Mutations in a minibinder against a PIN domain-containing protein

The target is a PIN domain-containing protein from Cyanobacteriota.

Target sequence: MTTVPELIFLDTNVYLIGAVDLNSYEGQILQWLGWETQGNDGIEVVISDELIDQISRVAKRLKNKDWAGEIIGRIWQKLNICYVQIDDFAQAEMESAGVIPREDIGVYLTAKAGHSQCFVSANHKLIRILAEETGEFECLTPFEFVSKYLVS

Starting binder: SSPEEERAFEREIDIAIVRIITAIFDMDVGPEQVKAFLAKLRELLPRAEALGFTDKAAIMRALIAELEEIQREQAQ

Here is the predicted structure of the unmutated complex.
Amino acid sequence: MTTVPELIFLDTNVYLIGAVDLNSYEGQILQWLGWETQGNDGIEVVISDELIDQISRVAKRLKNKDWAGEIIGRIWQKLNICYVQIDDFAQAEMESAGVIPREDIGVYLTAKAGHSQCFVSANHKLIRILAEETGEFECLTPFEFVSKYLVS
Amino acid sequence: SSPEEERAFEREIDIAIVRIITAIFDMDVGPEQVKAFLAKLRELLPRAEALGFTDKAAIMRALIAELEEIQREQAQ
Repeated sequence: MTTVPELIFLDTNVYLIGAVDLNSYEGQILQWLGWETQGNDGIEVVISDELIDQISRVAKRLKNKDWAGEIIGRIWQKLNICYVQIDDFAQAEMESAGVIPREDIGVYLTAKAGHSQCFVSANHKLIRILAEETGEFECLTPFEFVSKYLVS
Repeated sequence: SSPEEERAFEREIDIAIVRIITAIFDMDVGPEQVKAFLAKLRELLPRAEALGFTDKAAIMRALIAELEEIQREQAQ
């Protein structure tokens, strides 16, 4: 039996795809975590202001400010949150290293600061970069996460 | 079309929109992906308009315009 990770990072696309389609792999992850009902108490999602801001911006563009507030409110109220702040020194170091695309540094550092065991994203390019360049997380697509931890 | 089919279609639109917006935000759009996104939006848009999904259609038209600009820049 595969041991379920206790600290996971979910990228913006997981929250929003899951919220719009609960039958998606992303939606199955959210449901497993307690999106609509009581979920798994032992599992935390790692969150930062940077991640919340990105979720808010995409959600506003998809629908509106009220819906973005509903999604963020549900994350805060229904999920077990490990809240982190990004260290300015770490931000500057990663920007100078140039290994991770500049636009992805904030989500990477969120996952790192929270000591995430898994990094889950529908962004296949980002998953490949993180797996190849850092080795700090088990980097999985939503399908891979569901296949490994929720149905096997 | 039934109400269930229309709700499923609206979800298909929303998923496409999220994938496209987040890919643009991540600067993760090569020429082949831009081409695929444009094809998807152009497939979805006429039915969205016919069903009266006016807000979704406006978002898709805006994304098509944004992707066409990216495509023109990539061709240079």

Every structure described here, and every gain or loss in binding, is a computational prediction that no measurement has confirmed.

1. D26L and M27L alter the end of the binder's helix 1, where Asp26 hydrogen-bonds to target Asn123 near Asp104, and loop residue Met27 rests on target Glu103. The pair is expected to reduce affinity, so the starting design remains the incumbent. No reliable binding mode emerges, perhaps because leucine cannot supply that side-chain hydrogen bond.

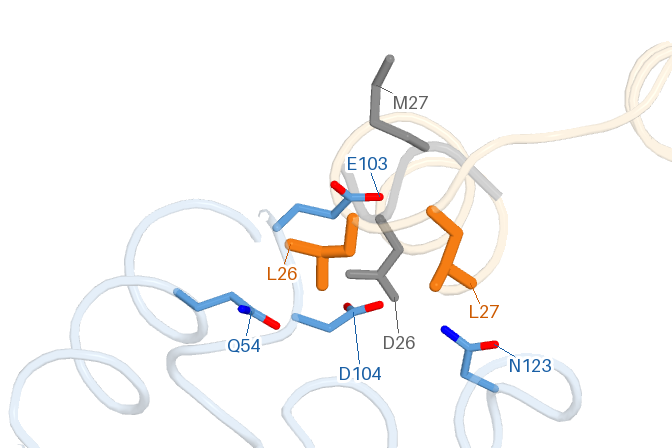
D26L and M27L overlaid on the earlier pose, with old side chains gray, new ones orange, and target Gln54, Glu103, Asp104 and Asn123 blue. Here and below, any dashes link polar atoms that lie close in one sampled model; a bond that most other predictions lack is treated as absent in the text.

2. L63K replaces a helix 3 leucine that just grazes target Arg61. The design underperforms in silico and is dropped. Its placement on the target is uncertain, though a positive charge beside arginine is a plausible liability.

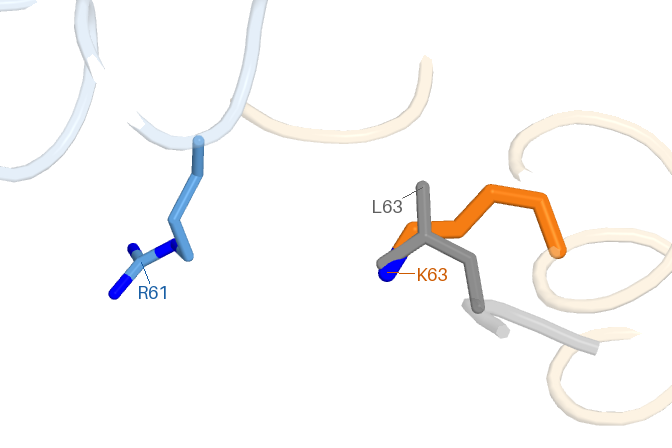
L63K beside target Arg61.

3. M27K changes the methionine lying against target Glu103, and E66Y removes a helix 3 glutamate salt-bridged to target Arg61. Together they are predicted to diminish binding, and neither is kept. The modelled complex is too uncertain to read, but losing the salt bridge may contribute.

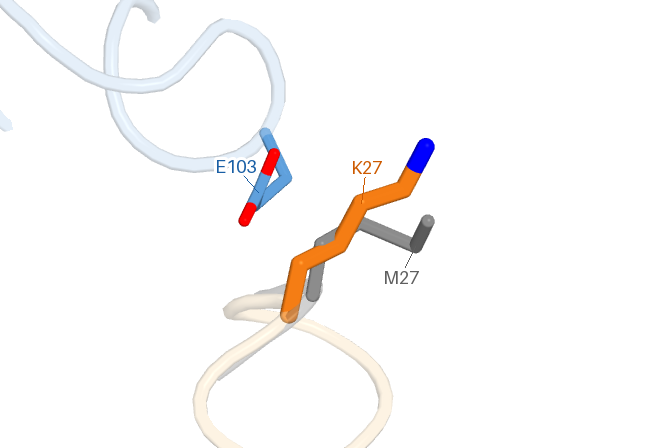
M27K beside target Glu103.

4. M27N, again at the contact with target Glu103, comes with F37M in helix 2 and A62E in helix 3, where neither old residue has a steady target partner. This design is expected to enhance affinity greatly and becomes the incumbent. Asn27 still meets target Glu103, Met37 stays off the interface, Glu62 brushes target Arg61, and binder Ile15 gains target Ile17. A more polar loop or extra negative charge near Arg61 could help, but the contributions cannot be separated.

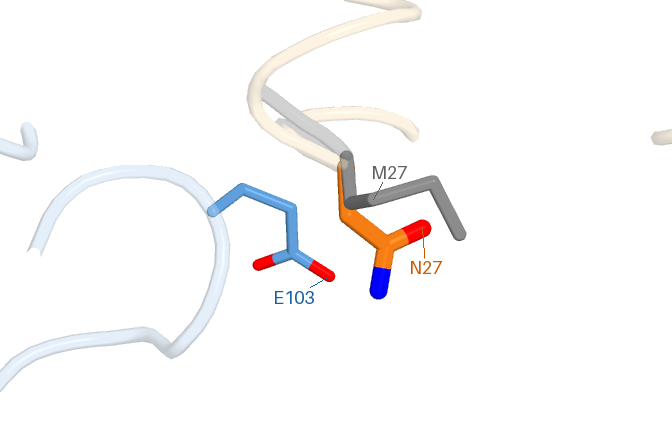
M27N beside target Glu103.

5. I15M, I17P and E66L affect three contacts: binder Ile15 with target Ile17 and Asp21, binder Ile17 with target Leu62, and the Glu66 salt bridge to target Arg61. Predicted binding diminishes sharply, and the incumbent stands. No dependable pose is found. Proline probably disrupts helix 1, although the lost salt bridge may matter too.

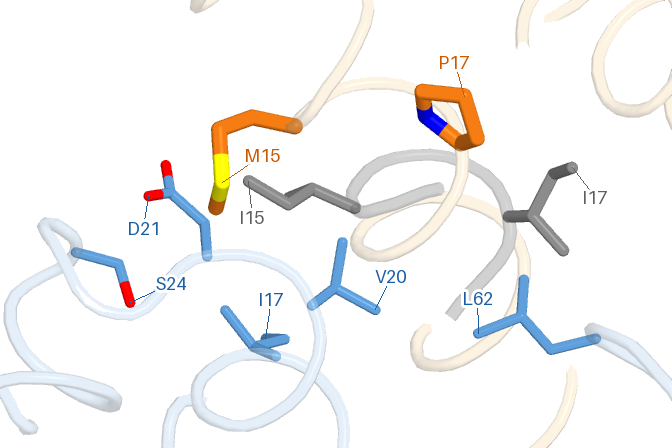
I15M and I17P with target Ile17, Val20, Asp21 and Leu62.

6. R19L replaces an arginine lying on target Ile17, while L63W enlarges the leucine at the edge of target Arg61. In silico the pair underperforms badly and is discarded. Leu19 keeps the Ile17 contact and Trp63 settles against Arg61, so these contacts do not explain the result.

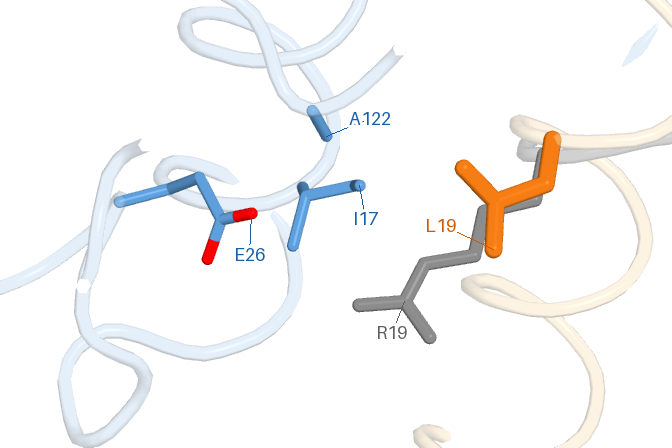
R19L with target Ile17, Glu26 and Ala122.

7. N27Y and I59W put aromatic rings where Asn27 touches target Glu103 and Ile59, in helix 3, touches target Leu62. A large reduction in affinity is expected, leaving the incumbent in place. Tyr27 only skims target Glu103 and Lys125. Trp59 covers target Arg61 and Leu62 while binder Ile21 loses Arg61, suggesting that the added bulk disturbs neighbouring packing.

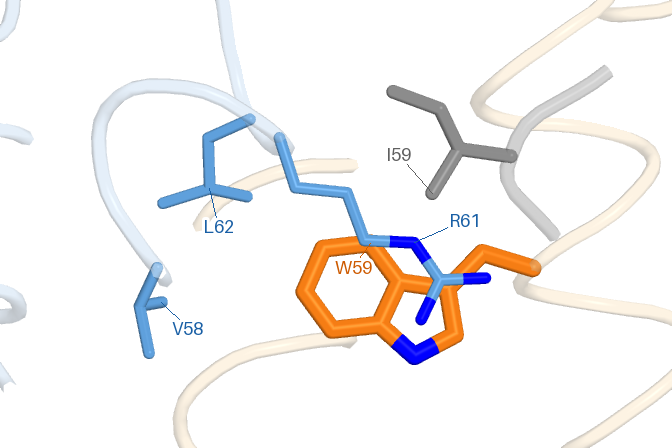
I59W with target Val58, Arg61 and Leu62.

8. E6R and T22V both fall in helix 1, where Glu6 has no steady target contact and Thr22 touches target Val58. The combination is predicted to boost binding and becomes the incumbent. Arg6 remains off the interface, whereas Val22 nestles against target Asn13, Leu16 and Ile17. Trading a hydroxyl for a methyl probably suits this largely nonpolar patch, though neither mutation is tested alone.

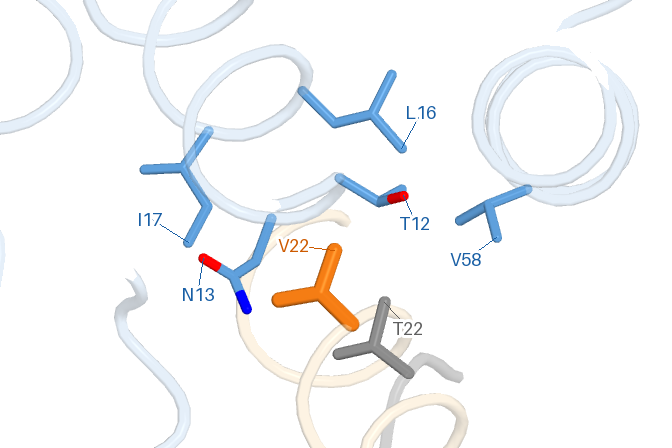
T22V with target Asn13, Leu16, Ile17 and Val58.

9. D14E, F25A and D26N come together in helix 1. Asp14 lightly touches target Val20 and Lys63, Phe25 lies on target Gln54 and Val58, and Asp26 hydrogen-bonds to target Asn13 and makes a backbone hydrogen bond with target Asn123. The design is expected to reduce affinity severely and is dropped. It has no trustworthy pose, plausibly because aromatic packing and polar anchoring are disturbed at once.

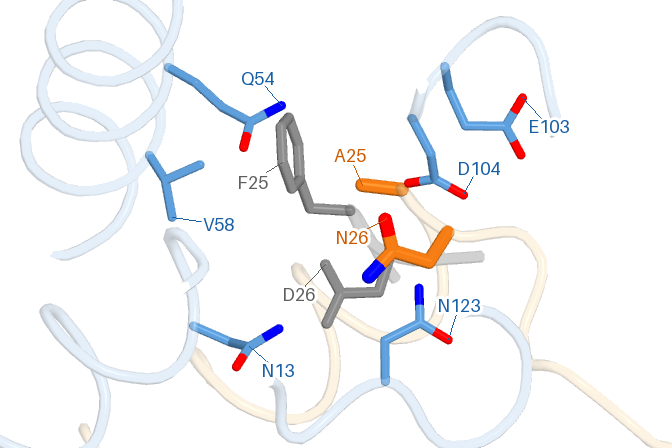
D26N and F25A with target Asn13, Gln54, Val58 and Asn123.

10. V22L enlarges the valine against target Asn13, Leu16 and Ile17, and D28N neutralizes a loop aspartate that skirts target Ala122 through Lys125. This variant underperforms the incumbent by a wide margin in silico. Leu22 additionally reaches target Val58 and Asn28 hydrogen-bonds to target Asn123, but binder Asp26 loses its backbone hydrogen bond to Asn123. The new contacts may come at the expense of a more valuable one.

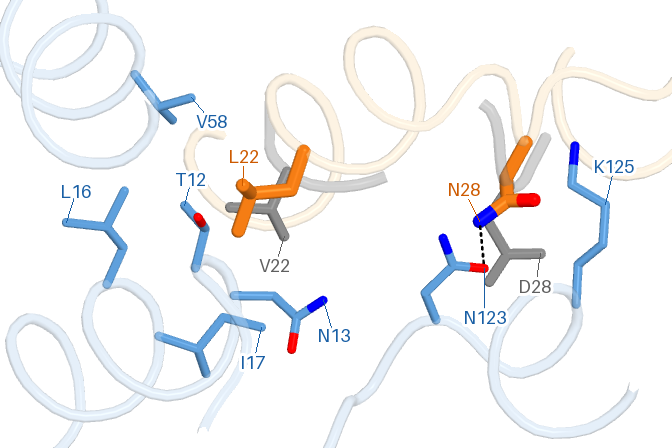
V22L and D28N with target Asn13, Leu16, Ile17, Val58 and Asn123.

11. D28H alone changes the aspartate bordering target Ala122 through Lys125. It is predicted to diminish binding and is not kept. His28 finds no steady partner, perhaps because it lacks the negative charge that draws this loop toward target Lys125.

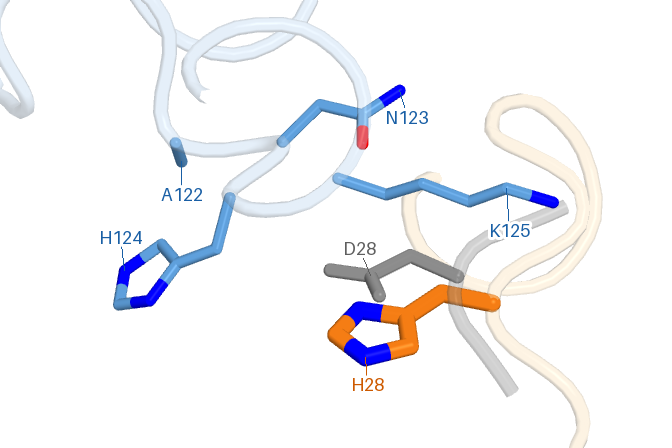
D28H with target Ala122, Asn123, His124 and Lys125.

12. D26N, now on its own, neutralizes the aspartate that bonds to target Asn13 and Asn123 while sitting near the like-charged target Asp11. Expected affinity is greatly reduced, so Asp26 stays. The binder shifts, Asn26 lands on target Glu103, and Val22 loses target Leu16 and Ile17. Despite its acidic neighbour, the carboxylate appears to hold helix 1 in register.

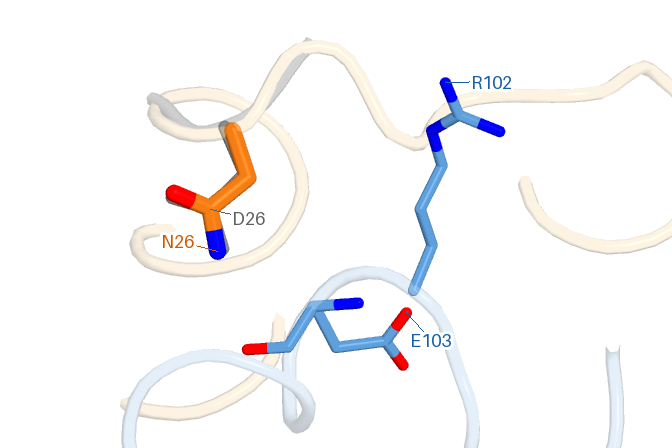
D26N with target Arg102 and Glu103, the earlier binder overlaid on the variant's pose.

13. V34L lengthens a helix 2 residue with no steady target contact. Predicted binding is essentially unchanged, and the incumbent keeps Val34. Leu34 also stays off the interface, which probably explains the indifference, even though binder Asp28 gains contacts with target Asn123 and His124.

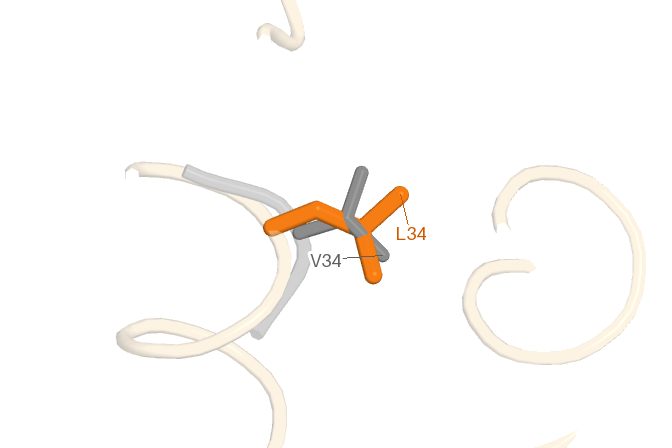
V34L, with no target residue near enough to draw.

14. D14K reverses the charge of the aspartate that grazes target Val20 and Lys63. The mutation is predicted to diminish binding strongly and is rejected. Lys14 retains only a glancing contact with Val20, and repulsion from Lys63 is the likely cost. Charge can matter even where direct contact is slight.

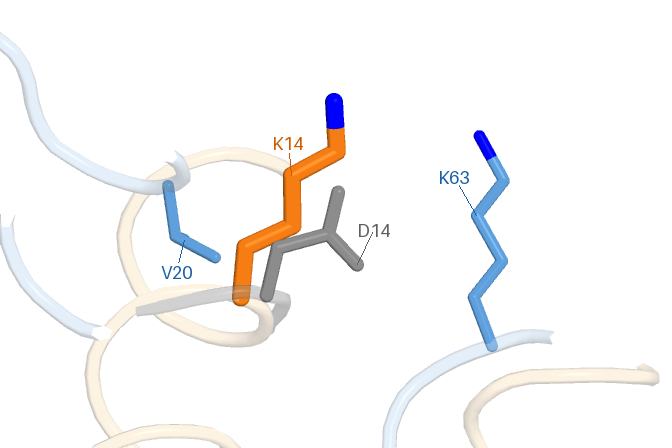
D14K with target Val20 and Lys63.

15. I21G removes the helix 1 side chain resting on target Arg61 and Leu62. The design outperforms in silico and takes over as incumbent. Gly21 hardly reaches Leu62, but binder Ile15, Val18 and Asp28 gain target Val20, Trp67 and Asn123, respectively. Val18 gives up Leu62, and binder Arg19 loses a salt bridge to target Glu26. Glycine usually destabilizes a helix, yet here removing bulk may let the helix seat better.

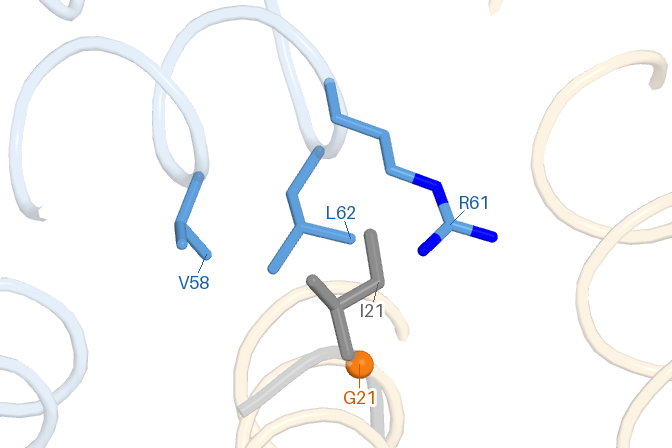
I21G with target Val58, Arg61 and Leu62.

16. D14W, I15Y and N27E change an aspartate now salt-bridged to target Lys63, an isoleucine on target Val20 and Asp21, and an asparagine making a backbone hydrogen bond with target Lys125. They are expected to reduce affinity steeply, and none is retained. Tyr15 keeps the same partners, Trp14 touches Lys63 without the salt bridge, and Glu27 keeps the backbone bond but brings negative charge near target Glu103. Poorer electrostatics is a reasonable explanation.

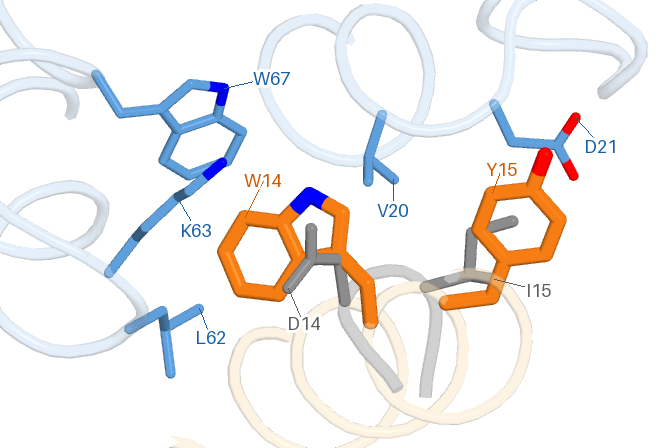
D14W and I15Y with target Val20, Asp21 and Lys63.

17. D28E extends the aspartate that touches target Asn123 and bonds to the backbone of target His124, while L63Y replaces a leucine brushing target Leu62. In silico the design underperforms, and the incumbent holds. Glu28 adds hydrogen bonds to target His124 and Lys125, but binder Ile17 loses Leu62, Asp26 its backbone bond to Asn123, and Glu66 its salt bridge to target Arg61. Those losses may outweigh the gains.

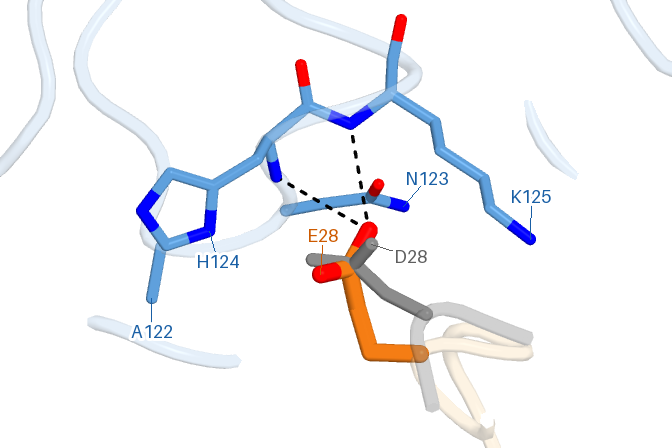
D28E with target Ala122, Asn123, His124 and Lys125.

18. D14K, G21Y and D28G replace the salt-bridge partner of target Lys63, the glycine beside target Leu62, and the aspartate engaging target Asn123 and His124. Binding is predicted to diminish drastically, so all are discarded. No credible pose remains. D14K is already costly alone, and tyrosine at position 21 may add crowding.

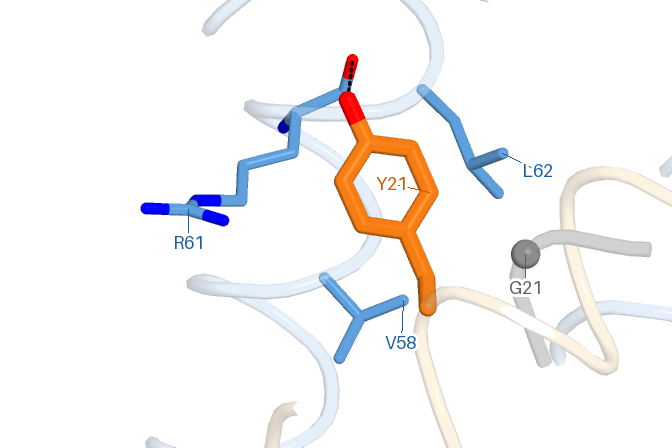
G21Y with target Val58, Arg61 and Leu62.

19. G21L restores a branched side chain where glycine scarcely meets target Leu62. It is expected to reduce affinity, and Gly21 stays. Leu21 contacts target Val58, Arg61 and Leu62, but the contacts that binder Ile15, Val18 and Asp28 gained with glycine disappear. This supports the idea that bulk here compromises the fit elsewhere.

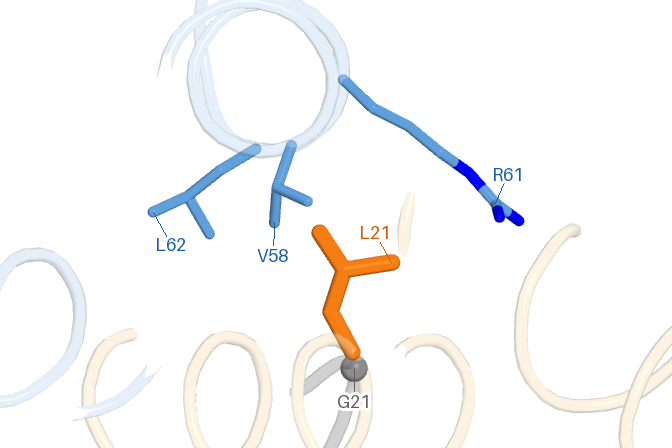
G21L with target Val58, Arg61 and Leu62.

The best design overall is design 15, carrying E6R, I21G, T22V, M27N, F37M and A62E. It far outperforms the starting binder in silico, and its interface is modelled with confidence.

Final sequence: SSPEERRAFEREIDIAIVRIGVAIFDNDVGPEQVKAMLAKLRELLPRAEALGFTDKAAIMRELIAELEEIQREQAQ

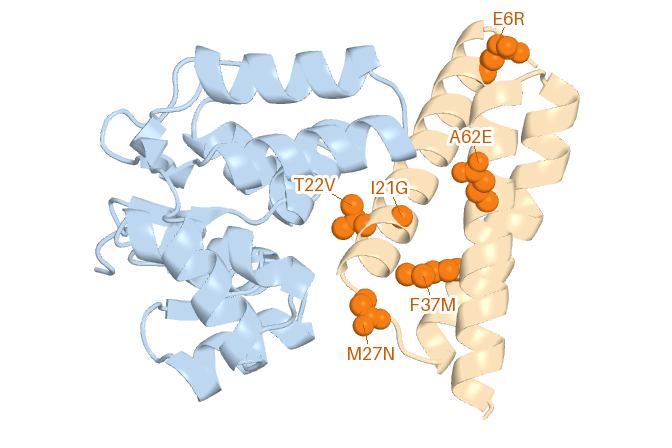
The final complex, with the target pale blue, the binder pale orange, and side chains that differ from the start as orange spheres.

The predictions favor a binder whose helix 1 lays modest hydrophobic side chains along the target's helices. Binder Ile15, Val18 and Val22 cover the patch around target Leu16, Ile17 and Val20, binder Ile17 meets target Leu62, and Phe25 lies on target Gln54 and Val58. Position 21 does better as glycine than as isoleucine or leucine.

Around that core, the models favor Asp26 bonded to target Asn13 and Asn123, followed by the small polar Asn27 and Asp28 against the target loop from Asn123 to Lys125. Binder Asp14, Arg19 and Glu66 supply complementary charges for target Lys63, Asp21 and Arg61, respectively. The clearest things to avoid are lysine at binder position 14 or 63, asparagine at 26, histidine at 28 and bulk at 21. Proline in helix 1 and added aromatic rings also fare poorly, though only tested alongside other mutations. Extra local contacts do not appear to pay when they displace the Asp26 anchor or unseat helix 1.